Interviewer: The target is a bacterial alpha-macroglobulin receptor-binding domain-containing protein.

Target sequence: MIGVKIISGGQTGVDRAALDAALKHGIKCGGWCPAGRLDEFGTIPDRYPVKELEQGSFAERTLQNVKDSDGTAIIYFDKLRGGTEQTVRFCIEQKRPHKLINAAEISVEQAAQLVAEFVREGKISTLNVAGPRQSEWPQGFAYAFRALDISLSRLKL

Starting minibinder: MSLMEEFKRKKSRHFVDFMDELESIAAELIDYAKEEEGLTEKEAEEEKKEFNKFQIKLGKEFAKFIK

Co-folded model of the target and the binder:
Amino acid sequence: MIGVKIISGGQTGVDRAALDAALKHGIKCGGWCPAGRLDEFGTIPDRYPVKELEQGSFAERTLQNVKDSDGTAIIYFDKLRGGTEQTVRFCIEQKRPHKLINAAEISVEQAAQLVAEFVREGKISTLNVAGPRQSEWPQGFAYAFRALDISLSRLKL
Amino acid sequence: MSLMEEFKRKKSRHFVDFMDELESIAAELIDYAKEEEGLTEKEAEEEKKEFNKFQIKLGKEFAKFIK
Repeated sequence: MIGVKIISGGQTGVDRAALDAALKHGIKCGGWCPAGRLDEFGTIPDRYPVKELEQGSFAERTLQNVKDSDGTAIIYFDKLRGGTEQTVRFCIEQKRPHKLINAAEISVEQAAQLVAEFVREGKISTLNVAGPRQSEWPQGFAYAFRALDISLSRLKL
Repeated sequence: MSLMEEFKRKKSRHFVDFMDELESIAAELIDYAKEEEGLTEKEAEEEKKEFNKFQIKLGKEFAKFIK
């Protein structure tokens, strides 16, 4: 696999961690964000190369990111709720590969292995990453960033 | 972080919470119409598209509001 592109909705928390990990590793990243570039802190910073979905708000841009990817990694804590649960429903409805990573049950290192394995086994060229916003899981940014940082290091081989 | 940035974050968090709830309510209403009022799958998709247009307008207006 020559490389992987990371996409997300650009929201705070897990979405943001995925974009930051991609930028750190110098790999392509992007995704669809809602009209207005809205996130729960205001607007998504311009350095993140997400595009506004002209015909979509939060749910529609989530669906479009699922559809535009080869697979979705869902990184969450304990229980699926809100927009994160909605992402899982979209993956099932669209029959798109997805991997659930419950931070309450596994370490960052185990999560990294699962993500790298998911990408490699699924021959994923575009990985969508989803999970809770910062306010829903305050530690989620750190967990997801570290897991993806390790995964991307492994996948560059 | 300034007081104005903190206030902006609070407004944005509440707006995102509101949009999540609004999407849940719309989904429940469409499901009810399919089960009780004879709404077809095609009609339900059209209602989802109209609701989506409304949400886009709300998002754009909110973006202006928090500038």

None of these binders has been made or assayed, so all structures and binding effects are predictions.

The first round is Val16→Tyr, in the binder's first helix, where valine rests against target Glu40 and Arg133. What happens?

Designer: Predicted binding is much weaker. No reliable pose emerges, so I can only infer that the large ring does not fit the valine's space.

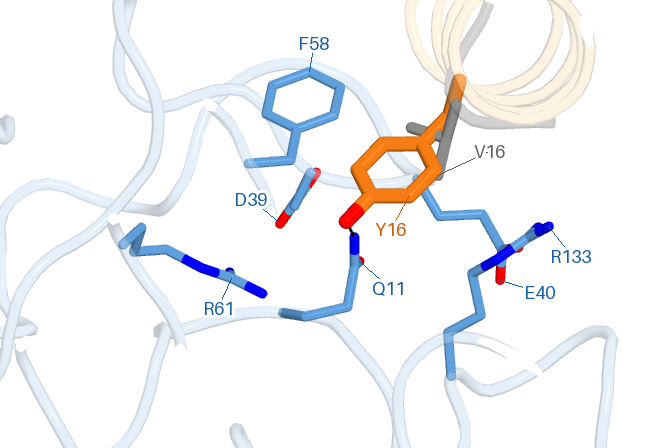
Val16→Tyr, with the old side chain in gray, the new one in orange, and target residues including Glu40, Phe58 and Arg133 in blue. These views use one predicted model apiece and draw its polar contacts as dashes; a bond that most other predictions lack is treated as absent in the text.

Interviewer: In the binder's second helix, Lys60 touches target Ala35. What about Lys60→Ile?

Designer: That is computed to be strongly unfavorable, and the binder's placement becomes uncertain. A branched hydrocarbon may be a poor substitute for lysine's flexible reach and charged tip.

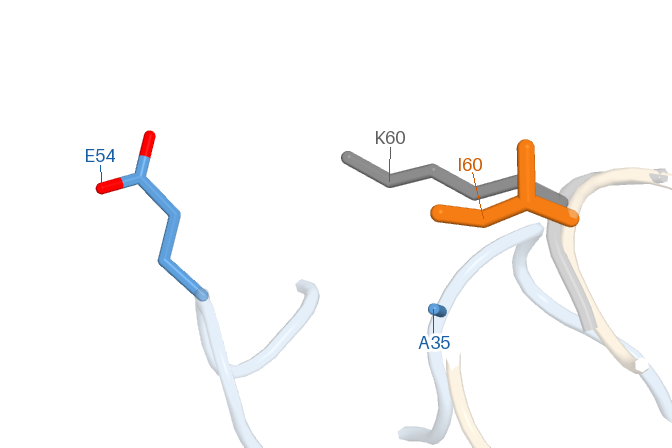
Lys60→Ile beside target Ala35 and Glu54.

Interviewer: Phe15→Glu replaces a first-helix ring that lies on target Leu38. How does it fare?

Designer: It is predicted to weaken binding. There is no dependable pose to inspect, but a carboxylate is probably ill suited to covering a leucine.

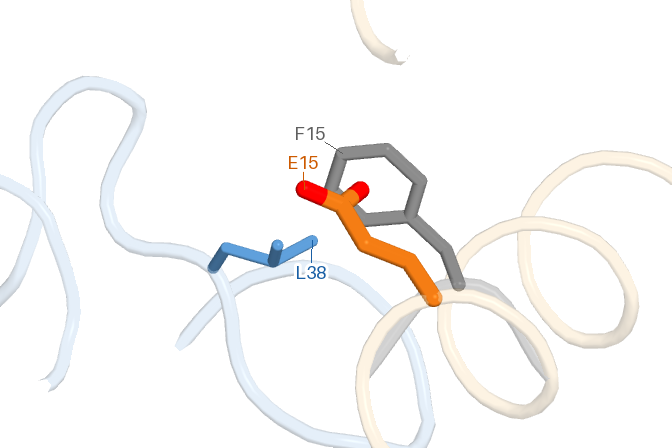
Phe15→Glu beside target Leu38.

Interviewer: Binder Asp20 forms a salt bridge with target Arg133, close to the like charge of target Glu136. What does Asp20→Glu do?

Designer: Predicted binding is stronger, so this becomes the parent, the design that further mutations build on and are compared with. Both the bridge and the nearby like charge remain. The extra methylene may let the acid meet the arginine more comfortably.

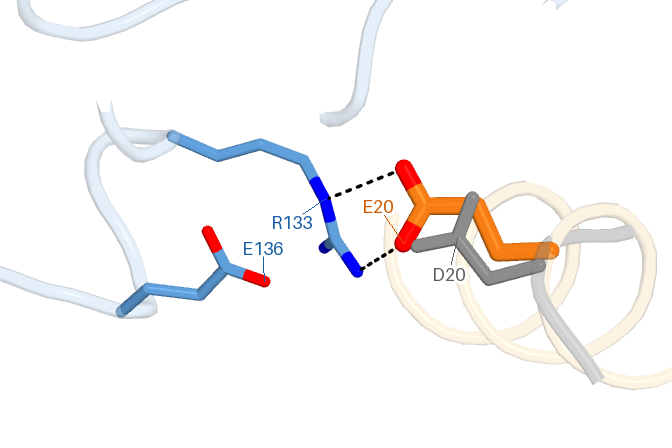
Asp20→Glu with target Arg133 and Glu136.

Interviewer: And Arg9→Lys, early in the first helix, where arginine leans on target Phe41?

Designer: It is predicted to weaken binding sharply. Lysine still touches the ring, so the contacts do not explain the loss. Arginine's flat guanidinium group may stack on it better than an amine can.

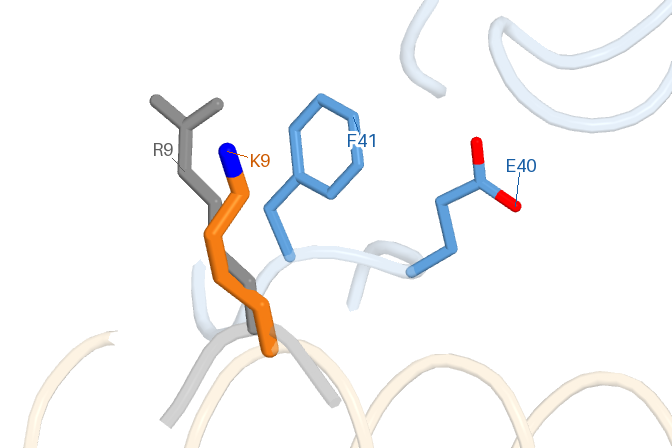
Arg9→Lys near target Glu40 and Phe41.

Interviewer: The binder's Gln55, in the second helix, sits against target Ser57. What comes of Gln55→Phe?

Designer: The mutation is computed to be favorable and joins Glu20 in the parent. The ring only grazes that serine, leaving the gain without an evident explanation in the contacts.

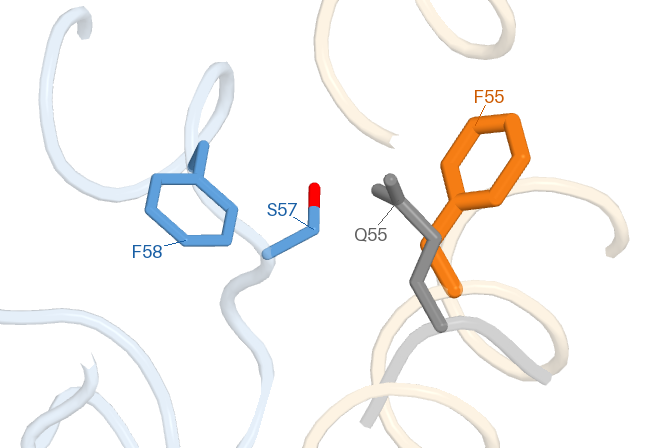
Binder Gln55→Phe near target Ser57 and Phe58.

Interviewer: Further along that helix, Phe62 meets target Leu38. What about Phe62→His?

Designer: Predicted binding is weaker. Histidine hardly reaches the leucine, and binder Lys60 loses its contact with target Ala35. The smaller, more polar ring probably covers this hydrophobic spot less well.

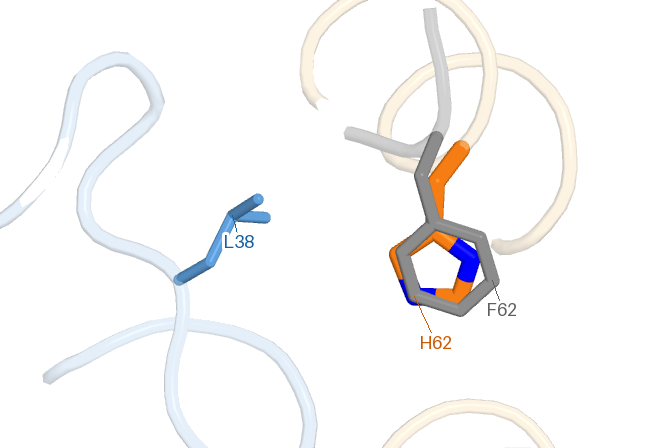
Phe62→His beside target Leu38.

Interviewer: Binder Arg13 shares a backbone-to-backbone hydrogen bond with target Glu40 and touches target Ser135. How does Arg13→His compare?

Designer: Predicted binding is essentially unchanged, and the parent keeps arginine. Histidine preserves the backbone bond, settles against target Glu40 and adds another hydrogen bond to it, perhaps offsetting the lost serine contact.

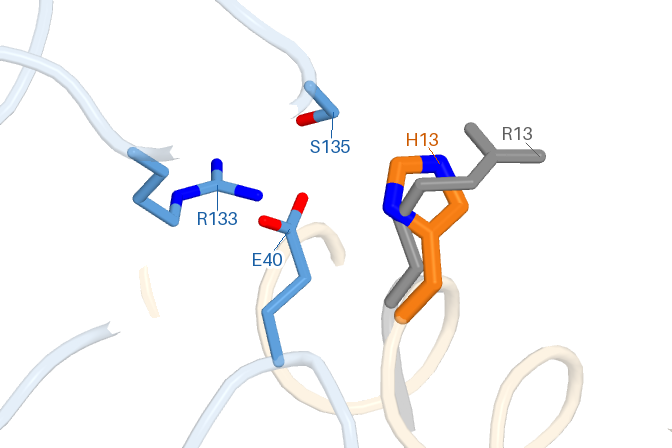
Arg13→His with target Glu40, Arg133 and Ser135.

Interviewer: Starting from that same arginine and its contacts, what does Arg13→Met do?

Designer: It is computed to be highly unfavorable. The backbone bond survives and methionine touches target Glu40, so that bond is evidently not enough. Arginine and histidine both have polar side chains that can donate hydrogen bonds, which may suit this acidic neighbor better.

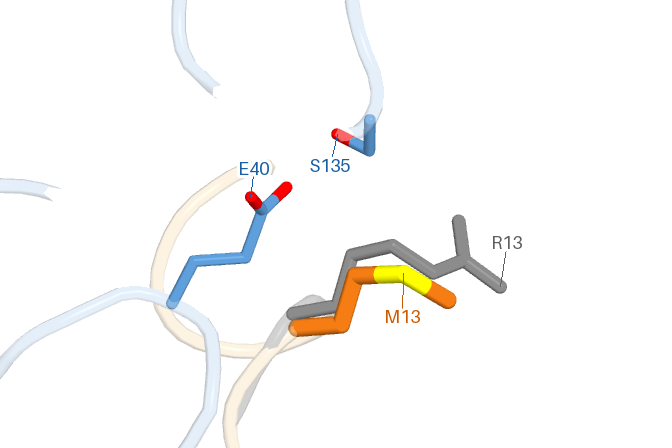
Arg13→Met with target Glu40 and Ser135.

Interviewer: Back at binder Phe15, which lies on target Leu38, what follows from Phe15→Arg?

Designer: Predicted binding is far weaker. Arginine still meets the leucine and hydrogen-bonds to the backbone of target Gly42. Other contacts rearrange: binder Ser12 and Val16 pick up target Asp39, but the losses include binder Arg13's backbone bond to target Glu40 and Val16's contact with target Phe58. Since both charges fare worse here, the position seems to prefer a hydrophobic side chain.

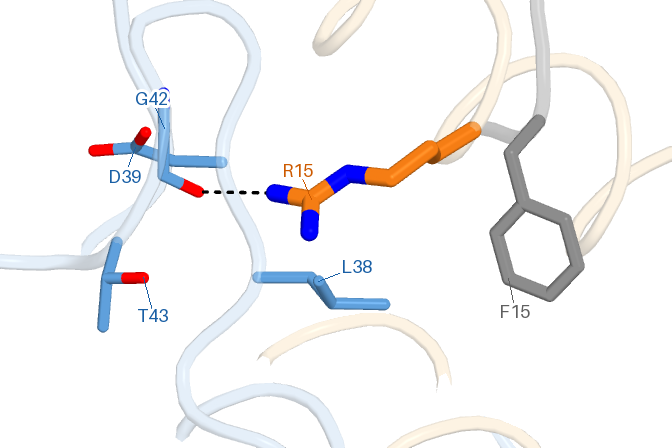
Phe15→Arg among target Leu38, Asp39, Gly42 and Thr43.

Interviewer: In this parent, Val16 touches target Glu40, Phe58 and Arg133. What about Val16→Ser?

Designer: It is predicted to weaken binding greatly, and no trustworthy pose results. Small, polar serine presumably cannot supply the packing of valine's methyl groups.

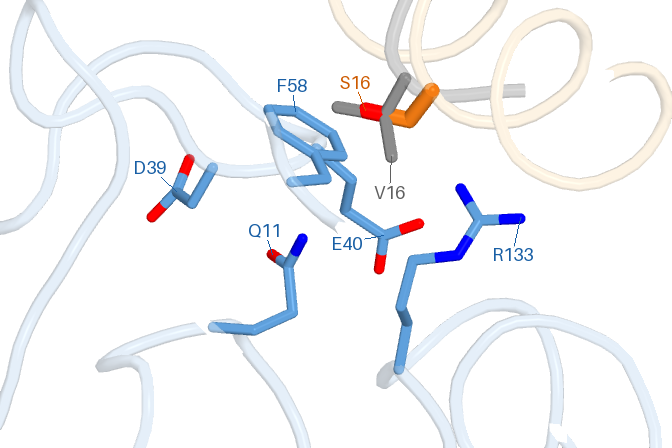
Val16→Ser with target residues including Glu40, Phe58 and Arg133.

Interviewer: Arg9→Leu changes the residue lying against target Phe41. How does that round go?

Designer: Predicted binding is much weaker. Leucine keeps the ring contact, while elsewhere some contacts form and others break, including binder Val16's with target Phe58. Neither lysine's charge nor leucine's hydrophobicity replaces arginine, which suggests that the guanidinium itself matters.

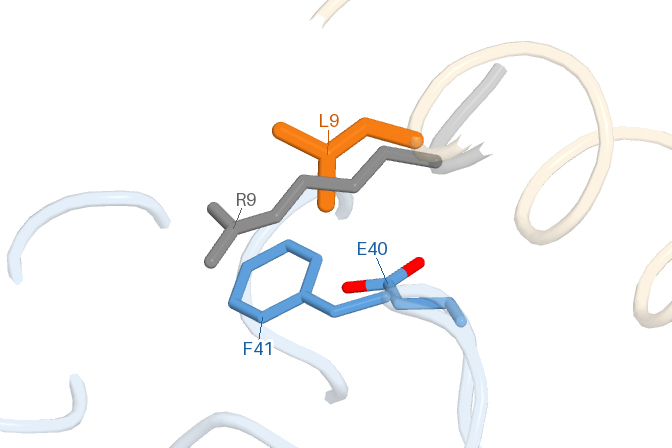
Arg9→Leu near target Glu40 and Phe41.

Interviewer: Ile56→Ala and Lys64→Glu come together in the second helix. The isoleucine touches target Gln55 and Gly56, while the lysine has no consistent target partner. What is the result?

Designer: The pair is computed to be strongly favorable, and both enter the parent. Binder Ala56 touches only target Gln55, and Glu64 has no lasting contact. Binder Asn52 gains a backbone-to-backbone hydrogen bond with target Gly56, binder Glu20 reaches target Phe58, and binder Glu23 trades a hydrogen bond to target Ser57 for packing against it.

The smaller alanine might let the helix settle against the target loop, but the charge reversal could also contribute. Neither mutation is tried alone, so neither can take the credit.

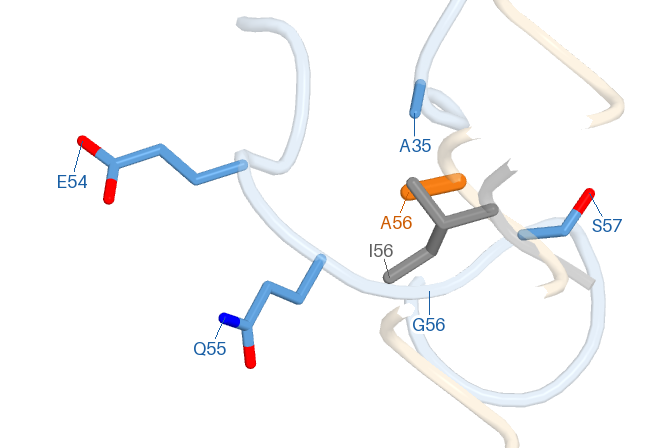
Binder Ile56→Ala with target residues including Gln55, Gly56 and Ser57.

Interviewer: Binder Val16 still sits among target Glu40, Phe58 and Arg133. What does Val16→Trp do?

Designer: It is predicted to weaken binding severely. Tryptophan keeps those partners, adds target Leu38 and hydrogen-bonds to the backbone of target Glu40. But the pose shifts, and binder Arg9 and Ser12 both lose target Phe41. Taken with tyrosine and serine, this suggests a site that needs nonpolar packing yet has little room to spare.

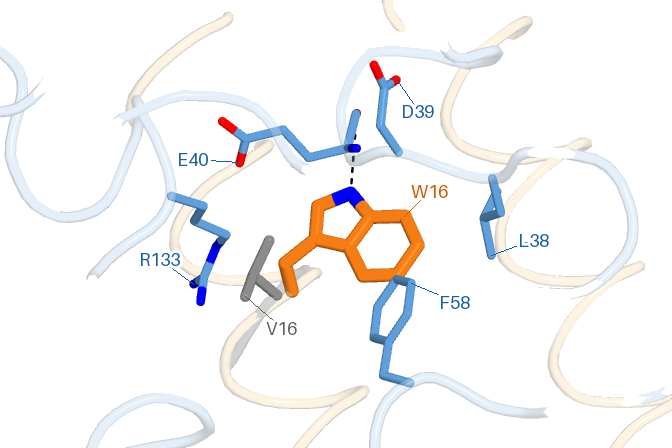
Val16→Trp, with the old binder overlaid on the new pose, near target Leu38, Glu40, Phe58 and Arg133.

Interviewer: Binder Ala63 now rests on target Gly36. How about Ala63→Phe?

Designer: Predicted binding is far weaker. The ring reaches target Leu38 and Thr43 instead. Although the second helix gains other contacts, binder Ser12, Glu20 and Glu23 lose their packing against target Glu40, Phe58 and Ser57, respectively. The added bulk may disturb how the first helix sits.

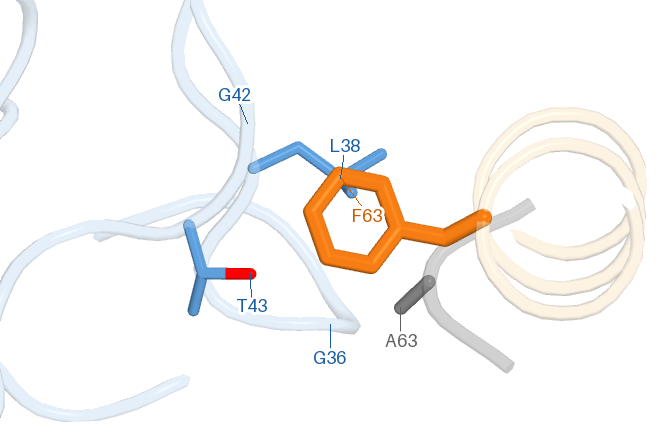
Ala63→Phe among target Gly36, Leu38, Gly42 and Thr43.

Interviewer: And Lys8→Ser, where the binder's lysine just brushes target Phe41 and Gly42?

Designer: That is computed to be about neutral, so the parent keeps lysine. Serine makes no persistent target contact, and the lysine probably contributes little to begin with.

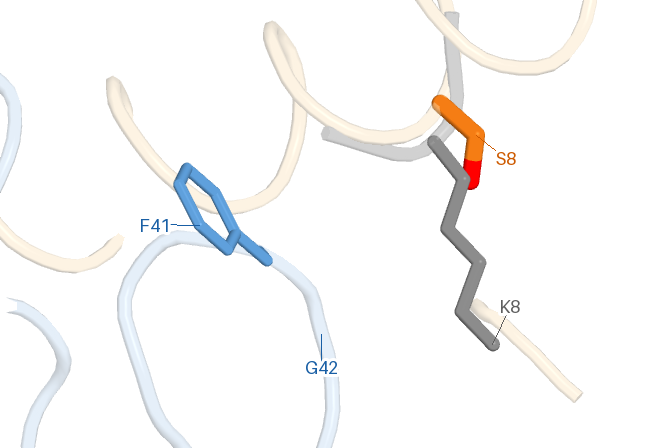
Lys8→Ser near target Phe41 and Gly42.

Interviewer: Which design comes out best overall?

Designer: The one carrying Asp20→Glu, Gln55→Phe, Ile56→Ala and Lys64→Glu. Its predicted binding is much stronger than the starting design's, and its interface is modelled with confidence.

Its sequence: MSLMEEFKRKKSRHFVDFMEELESIAAELIDYAKEEEGLTEKEAEEEKKEFNKFFAKLGKEFAEFIK

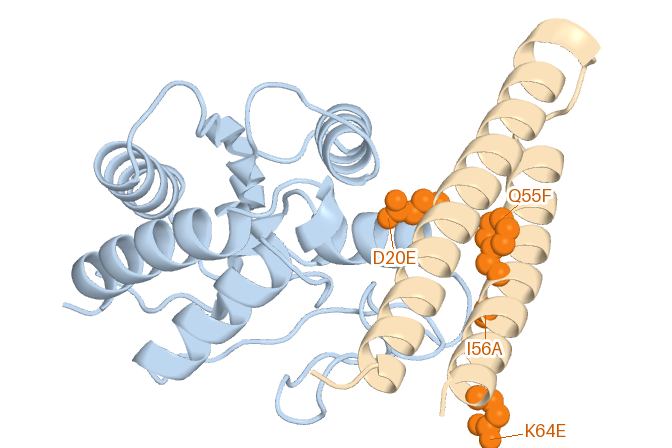
The whole final complex, with the target in pale blue, the binder in pale orange and the side chains that differ from the start as orange spheres.

Interviewer: So what does this target want from a binder?

Designer: On the binder's first helix, the predictions favor arginine at position 9 against target Phe41, a hydrophobic ring at 15 on target Leu38, and compact valine at 16 among target Glu40, Phe58 and Arg133. At 13 they favor a polar hydrogen-bond donor, arginine or histidine, beside target Glu40. At 20, glutamate is preferred to aspartate for pairing with target Arg133. Binder Asp17 bridges to the same arginine, while Ser12, Glu23 and Asn52 hydrogen-bond to the target's backbone, though none of these four is varied.

On the second helix, the predictions favor phenylalanine at 55 and 62, lysine over isoleucine at 60, a small residue at 63, and alanine at 56 together with glutamate at 64.

They argue against charge at binder position 15, histidine at 62, serine at 16, and bulky rings at 16 or 63. A side chain that gains contacts of its own can still weaken predicted binding, apparently by unsettling those its neighbors already make.